# Editing a minibinder against a DUF4738 domain-containing protein

The target is a DUF4738 domain-containing protein from Bacteroidaceae.

Target sequence: MKKLIFFGLAMLMLISSCENKKAYRPSQFPNERNKHNFSFAIPYSMKKNSIVVRVRLNNGPQFEGVWDSGCSLPLKISKLEAEALVKNGTLSISDYKSNYPVTIANGQTSEYAVYMLKSISFVDQEGVEHMLSNIQAVIDDNVGTDILIGLPVMQALGDSYEISQYDQSIYFKE

Starting minibinder: MEFSYKFENEEMQEKILLIMLDFQSKMKNNLKFKIFEDDDGNSYLKMKLKGDDDKDIKLFKEFDKKIKDVEKEVKE

Co-folded model of the target and the binder:
């Protein structure tokens, strides 16, 4: 009872102050002051504590990719996604660029194939498609591992971004 | 051990690339790929096996056989 009464009084003060601030939800507060500074927003979902977005590769099939700002690669895909792109005719052997050395936790180095994808794209909240061309993709030889969307792609989409948990969207500024 | 394959057409390229993706996952530490073009613009896939492990040699010969079967199939 004591905590509920104290919470109710604090809630009442916030409500009377918040008639102006109901337009200021935490996820909307920067949006309202700087609403015209955001260029677009990409919706995301949470899956197993990861931020996941839908991504289209080579103007073809859509996949789910993990938004991974700790990944220095533009894009990591699995063999399954690579095979899908080969079968739909948008990835060919001439797109192969190099091998990429990967050092695993035990200190051993493996080489992974790198292909140049024609494009990666994202559909924003208004249905507008945002496309980046000529994206290096590292092919993970493990079947069914997550697609990782890395920092270089994020930096190419905008000068900065803000993750809104309120509407589960990633807001970009140019 | 090394094999080199000239790309003949799009059907052959697709089949070879699917085989490459499969074999890369099996042999990644010891298998190297290179793509190169000659002065006339012809494209080649070079496959090189590093090392002499019997398992890897067997897989590499199996890969070569699969590519040669594709070449024969495409010509027919």

Every structure and binding effect here is predicted by computation, and none is measured.

## Design 1: Ala24 and Val35

With the starting binder as the baseline, alanine in place of Gln24 and valine in place of Ile35 lower predicted affinity. Both edits shorten a binder side chain, one in the first helix and one in the second strand. Neither version docks convincingly, so we have no contacts to explain the drop. The starting binder remains the running best.

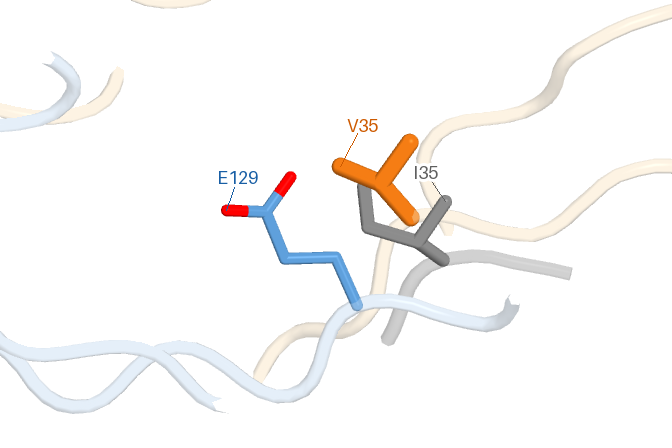
Valine in place of Ile35 near target Glu129, with the old binder laid onto the new pose; close-ups show old side chains in gray, new ones in orange and target residues in blue. Only one of the repeated predictions is pictured each time, with dashes for its possible hydrogen bonds; the text goes by what most predictions agree on, which may be fewer bonds.

## Design 2: Arg28, Met33, Val35 and Ser51

Now we take arginine in place of Lys28, methionine in place of Phe33, valine in place of Ile35 and serine in place of Gly51. Their predicted effect on binding is favorable, and a well-defined pose appears.

Arg28, in the binder's first helix, forms a salt bridge with target Asp141, hydrogen-bonds to the backbone of Glu111 and lies against Tyr112. Its flat, charged tip suits that combination. On the binder's second strand, Met33 rests on target Tyr96, and Val35 on Ile93 and Tyr96. Ser51, in a loop, makes no lasting contact. We cannot divide the credit, and all four edits carry forward.

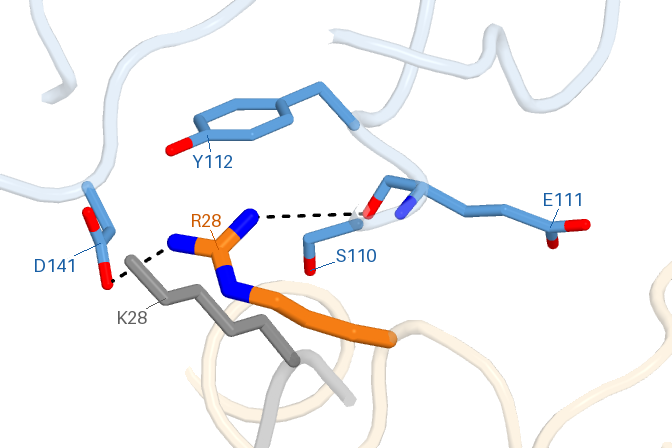
Arginine in place of Lys28, with target Ser110, Glu111, Tyr112 and Asp141.

## Design 3: Glu13 and Ala35

Against the running best, glutamate in place of Gln13 and alanine in place of Val35 are predicted to leave binding about the same. Glu13, in the first helix, keeps glutamine's contact with target Ile93 and adds a hydrogen bond to its backbone. The smaller Ala35 still touches Ile93 but no longer reaches Tyr96, and binder Met20 loses Ile93. Gains and losses may cancel. Neither edit is kept.

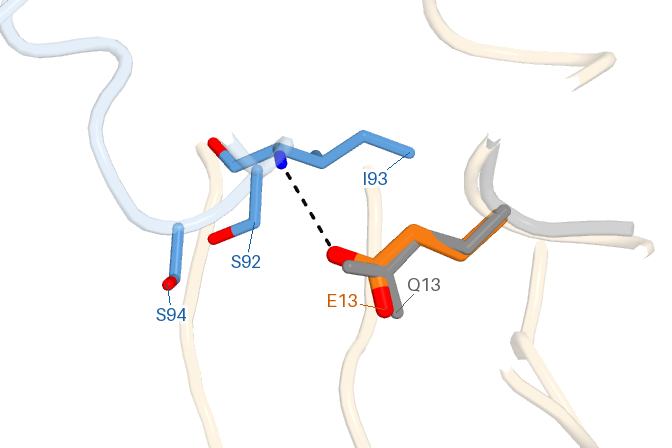
Glutamate in place of Gln13, with target Ser92, Ile93 and Ser94.

## Design 4: Met18 and Lys22

Under methionine in place of Leu18 and lysine in place of Asp22, predicted binding is far worse. In the running best, these first-helix positions face a target helix: Leu18 rests on Glu83, Val86 and Lys87, and Asp22 forms a salt bridge with Lys79. After the edits, no reliable pose remains. Setting lysine opposite lysine is a plausible cause, although methionine may contribute. We drop both.

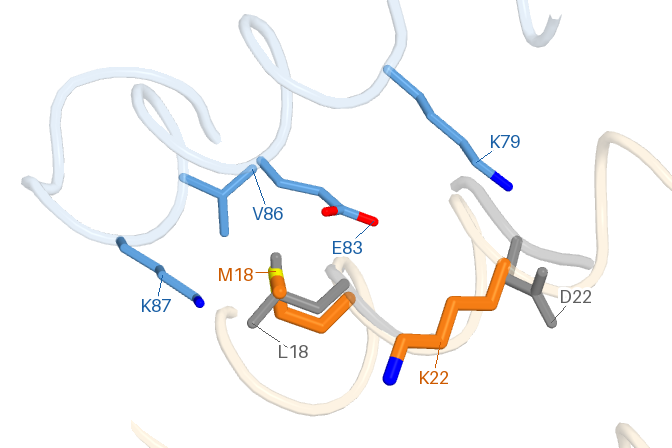
Methionine in place of Leu18 and lysine in place of Asp22, with target Lys79, Glu83, Val86 and Lys87.

## Design 5: Lys28 and Phe33

Carrying lysine in place of Arg28 and phenylalanine in place of Met33, the binder is severely impaired in predicted binding. These reversions dissolve the pose, including Arg28's hold on target Glu111, Tyr112 and Asp141 and Met33's contact with Tyr96. So Val35 and Ser51 alone appear insufficient. Lysine keeps the charge but offers fewer hydrogen-bond donors, and phenylalanine is stiffer than methionine. Either could matter, and neither is kept.

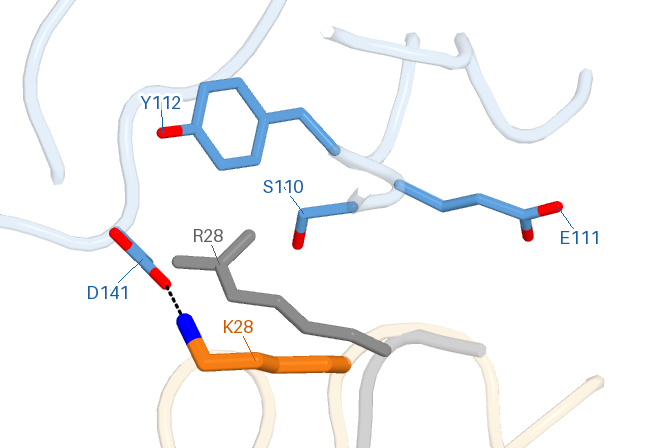
Lysine in place of Arg28, with target Ser110, Glu111, Tyr112 and Asp141.

## Design 6: Trp14 and His28

Honestly, the mutant with tryptophan in place of Glu14 and histidine in place of Arg28 looks like a step backward in the prediction. Binder Glu14 normally touches target Val86, but here the docking becomes uncertain. Histidine is shorter than arginine and mostly neutral, so it may not span Glu111 and Asp141. The bulky tryptophan could also interfere. The running best stands.

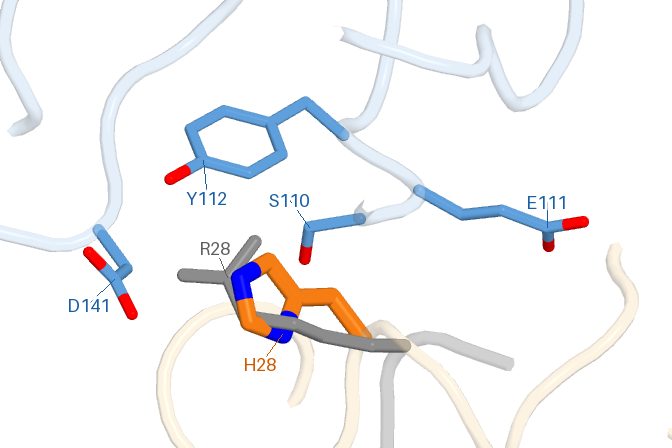
Histidine in place of Arg28, with target Ser110, Glu111, Tyr112 and Asp141.

## Design 7: Asp14 and Ile18

With the running best as the baseline, aspartate in place of Glu14 and isoleucine in place of Leu18 lower predicted affinity. Asp14 still touches target Val86. Ile18 keeps Val86 and Lys87 but loses Glu83, as does binder Leu21. Isoleucine branches close to the backbone, which may spoil the fit between the helices. New contacts from binder Leu17 to target Leu91 and from Leu45 to Ile93 apparently don't compensate, and we leave both edits behind.

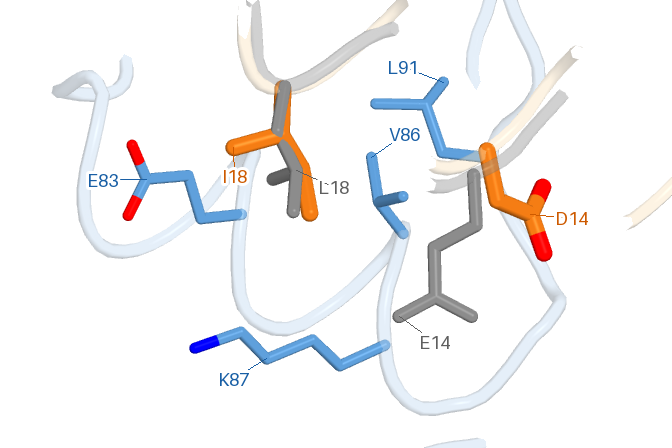
Isoleucine in place of Leu18 and aspartate in place of Glu14, with target Glu83, Val86, Lys87 and Leu91.

## Design 8: Lys25

The predicted effect of lysine in place of Ser25 is detrimental. You might expect this first-helix lysine to pair with target Asp141, but it only rests against it, as serine does. Elsewhere, binder Arg28 gains packing with target Glu111, and Leu45 replaces Met20 against Ile93. These shifts offer no clear explanation. Serine stays in the running best.

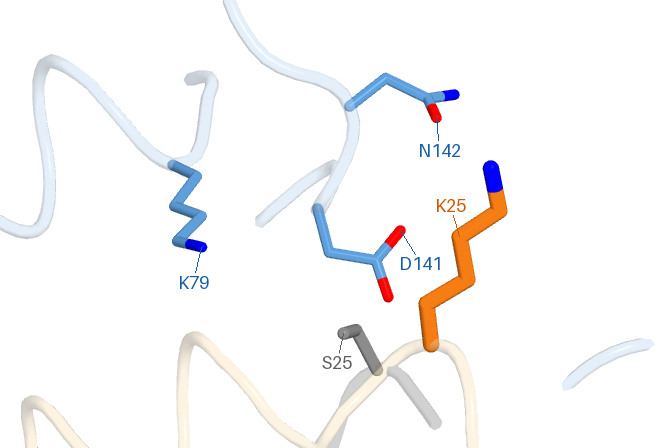
Lysine in place of Ser25, with target Lys79, Asp141 and Asn142.

## Design 9: Leu7, Lys14, Asn24 and Asp71

Against the running best, leucine in place of Phe7, lysine in place of Glu14, asparagine in place of Gln24 and aspartate in place of Glu71 leave predicted binding roughly unchanged.

Leu7, on the first strand, preserves the contact with target Ile93. Position 14 still touches Val86 despite its reversed charge, suggesting that the side chain's carbon stem does the touching. The shorter Asn24 loses glutamine's hydrogen bond to target Tyr115 and only grazes Asn99 and Ala113. Position 71, in the second helix, stays off the interface. None is adopted.

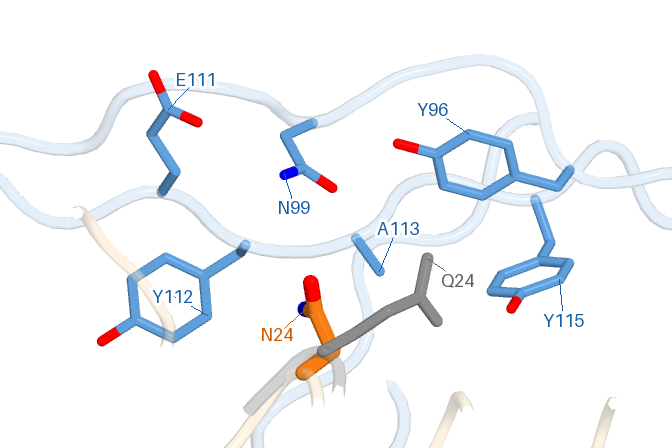
Asparagine in place of Gln24, with target Tyr96, Asn99, Glu111, Tyr112, Ala113 and Tyr115.

## Design 10: Val43

Under valine in place of Ser43, predicted binding is better. Serine, on the binder's third strand, has no steady partner, whereas valine reaches target Ile93. Valine suits a strand and presumably helps bury this hydrophobic residue. Binder Ile16 also meets Ile93, and Glu37 touches and hydrogen-bonds to target Ser94.

The gain comes even though binder Ser25 loses its contact with target Asp141 and Arg28 loses its salt bridge there. Val43 joins the running best.

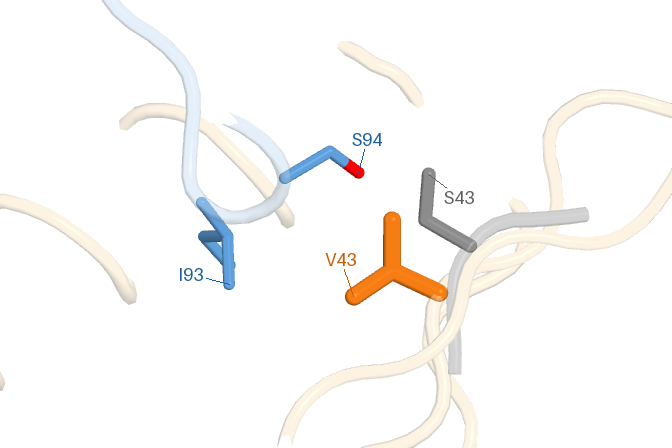
Valine in place of Ser43, with target Ile93 and Ser94.

## Design 11: Tyr18 and Leu75

Carrying tyrosine in place of Leu18 and leucine in place of Lys75, the binder is greatly impaired in predicted binding. Tyrosine keeps leucine's contacts with target Glu83 and Val86, even adding a hydrogen bond to the Glu83 backbone. But binder Gln24 comes away from target Tyr115, and Glu37 from Ser94, so the larger ring may shift the binder. Position 75, in the second helix, has no lasting contact either way. We keep neither edit.

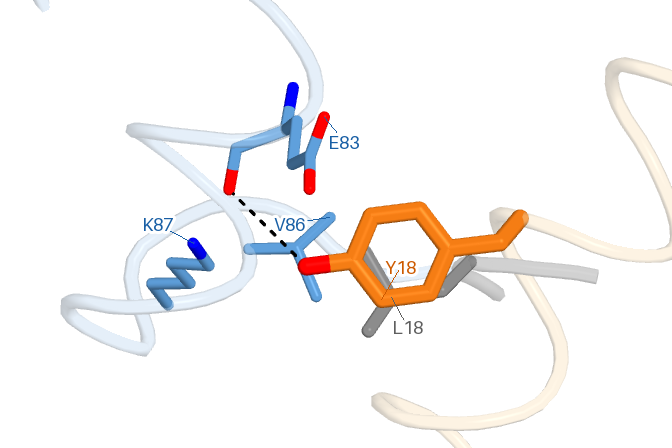
Tyrosine in place of Leu18, with target Glu83, Val86 and Lys87.

## Design 12: Glu26 and Gln59

Honestly, the mutant with glutamate in place of Lys26 and glutamine in place of Leu59 looks like an improvement in the prediction. These positions, in the first and second helices, make no steady target contact before or after. Binder Leu18 regains target Lys87 and Ser25 regains Asp141, while Asp22 comes close to the like-charged Glu83. The benefit seems indirect, and the contacts don't settle its cause. Both edits carry forward.

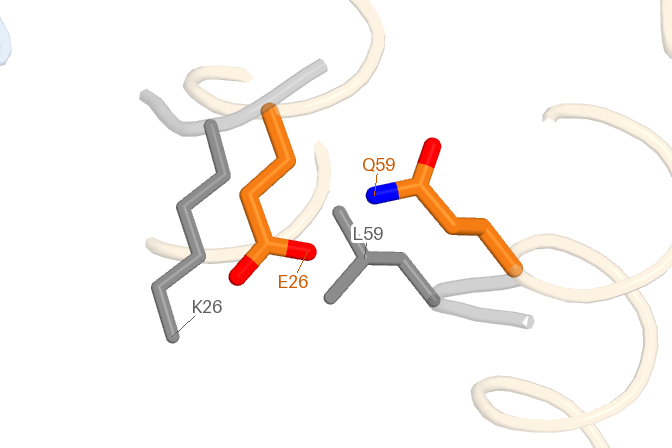
Glutamate in place of Lys26 and glutamine in place of Leu59, with no target residue close enough to draw.

## Design 13: Phe12 and Glu13

With the running best as the baseline, phenylalanine in place of Met12 and glutamate in place of Gln13 lower predicted affinity. Position 12, in the first helix, remains off the interface. Glu13 again touches target Ile93 and adds a hydrogen bond to its backbone. However, binder Ile16 loses target Ile93, Leu17 loses Leu91, and Glu37 loses its hydrogen bond to Ser94. That loosening may outweigh the new bond, and both edits are dropped.

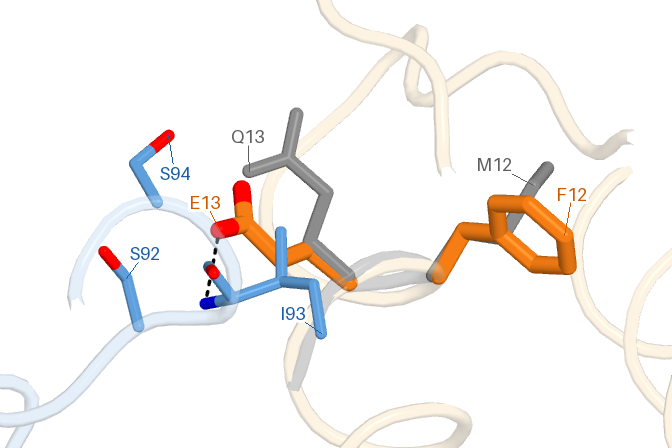
Glutamate in place of Gln13 and phenylalanine in place of Met12, with target Ser92, Ile93 and Ser94.

## Design 14: Glu13 and Tyr18

The predicted effect of glutamate in place of Gln13 and tyrosine in place of Leu18 is about neutral. Glu13 simply rests on target Ile93, as glutamine does. Tyr18 keeps Glu83 and Val86 but gives up Lys87. Binder Arg28 gains packing with target Glu111, while Glu37 loses packing with Ser94. The contacts don't reveal why tyrosine is tolerated in this combination. The running best is unchanged.

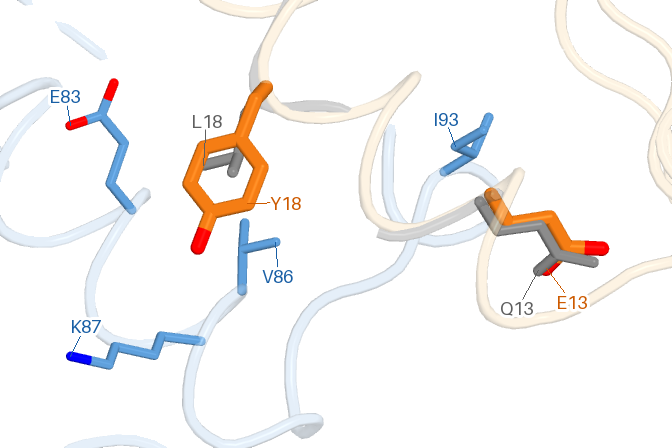
Tyrosine in place of Leu18 and glutamate in place of Gln13, with target Glu83, Val86, Lys87 and Ile93.

## Design 15: Val16 and Lys25

Against the running best, valine in place of Ile16 and lysine in place of Ser25 are predicted to make a better binder. The smaller Val16 still touches target Ile93. Lys25 rests on Asp141, without the hydrogen bond serine makes there.

The first helix appears to reseat. Binder Gln13 gains a backbone-to-backbone hydrogen bond with target Ile93, Glu14 meets Val86, and Leu21's backbone hydrogen-bonds to Lys79. Meanwhile Leu21 leaves Ala82 and Tyr115, and Leu18 leaves Lys87. Lys25 alone fares worse in design 8, so either Val16 supplies the gain or the altered surroundings suit lysine. Both are kept.

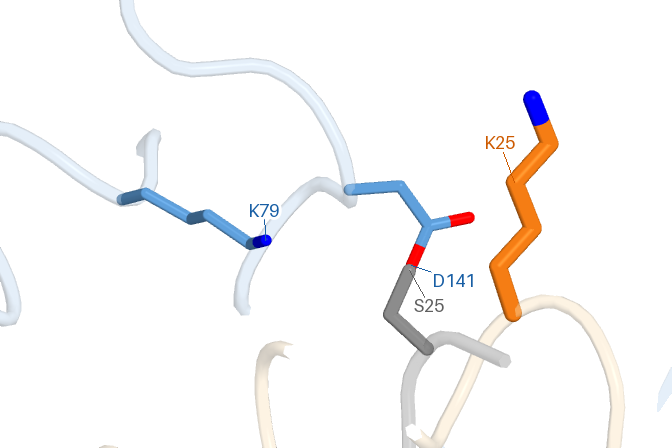
Lysine in place of Ser25, with target Lys79 and Asp141.

## Design 16: Lys3 and Tyr18

Under lysine in place of Phe3 and tyrosine in place of Leu18, predicted binding is much worse. Position 3, on the first strand, has no steady target contact in either form, and Tyr18 retains Glu83 and Val86. Binder Met20 gains target Tyr96, while Leu21 trades Ile139 for Ala82 and Tyr115. The new hydrogen bonds from Gln13 and Leu21 disappear, suggesting that the helix slips. We discard both edits.

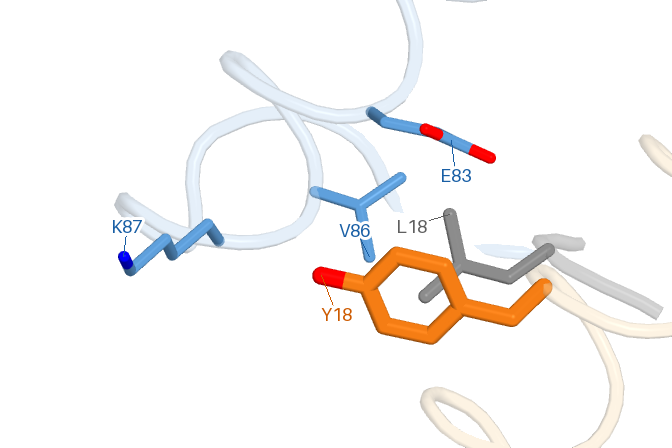
Tyrosine in place of Leu18, with target Glu83, Val86 and Lys87.

## Design 17: Tyr18

Carrying only tyrosine in place of Leu18, the binder is sharply impaired in predicted binding, so here tyrosine alone is enough to do the damage. It still touches target Glu83 and Val86, but the hydrogen bonds from binder Gln13 and Leu21 vanish again, and Glu14 leaves Val86. Binder Asp22 approaches the like-charged target Glu83, and a new salt bridge from Lys50 to Glu111 brings no rescue. The ring probably displaces the helix, though design 14 shows that its cost depends on context. Leucine stays.

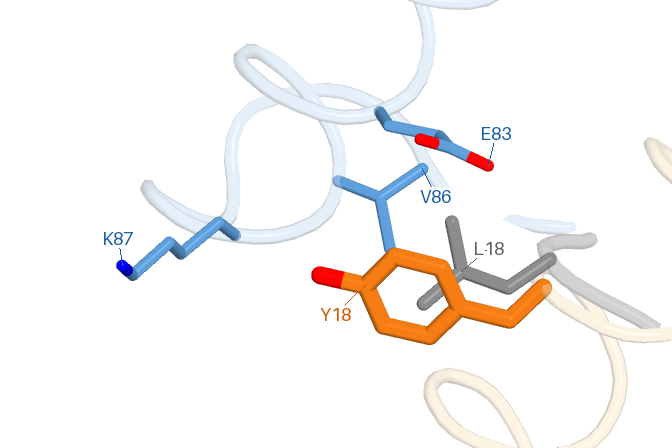
Tyrosine in place of Leu18 as the sole edit, with target Glu83, Val86 and Lys87.

## The overall best and what this target wants

Design 15 is the overall best, with a confidently modelled interface and far better predicted binding than the start. It carries Val16, Lys25, Glu26, Arg28, Met33, Val35, Val43, Ser51 and Gln59.

Final sequence: MEFSYKFENEEMQEKVLLIMLDFQKEMRNNLKMKVFEDDDGNVYLKMKLKSDDDKDIKQFKEFDKKIKDVEKEVKE

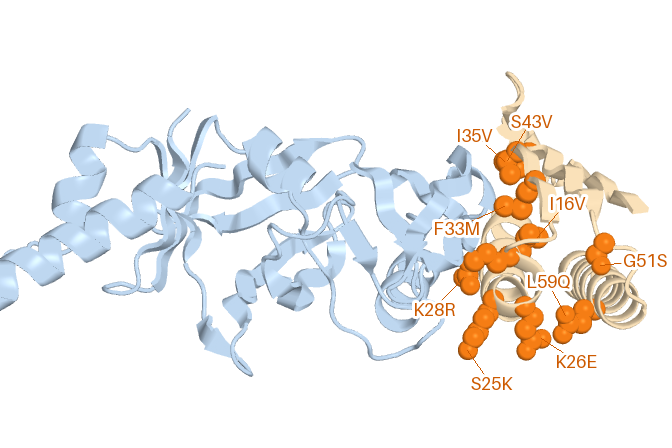
The final complex, with the target in pale blue, the binder in pale orange and side chains that differ from the start as orange spheres.

The predictions favor a binder helix with hydrophobic side chains of moderate size. Val16 meets target Ile93, Leu17 lies among Val86, Leu91, Ser92, Ile93 and Tyr115, Leu18 covers Glu83 and Val86, and Leu21 touches Ile139. Beside it, the binder's strands supply Met33, Val35 and Val43 to cover target Ile93, Ser94 and Tyr96. Valine at 43 is the clearest single gain.

For polar contacts, they favor binder Asp22 opposite target Lys79, Gln24 hydrogen-bonding to Asp141 and the Ile139 backbone, and Arg28 bridging Asp141 and the Glu111 backbone, which Asn29 also engages.

They argue against tyrosine at 18 in most settings. They also disfavor methionine or isoleucine there, lysine at 22, and lysine or histidine at 28, although each of these is tested only alongside another edit. Above all, they favor side chains that keep the whole helix seated, since an extra hydrogen bond or salt bridge can accompany poorer predicted binding when contacts elsewhere slip.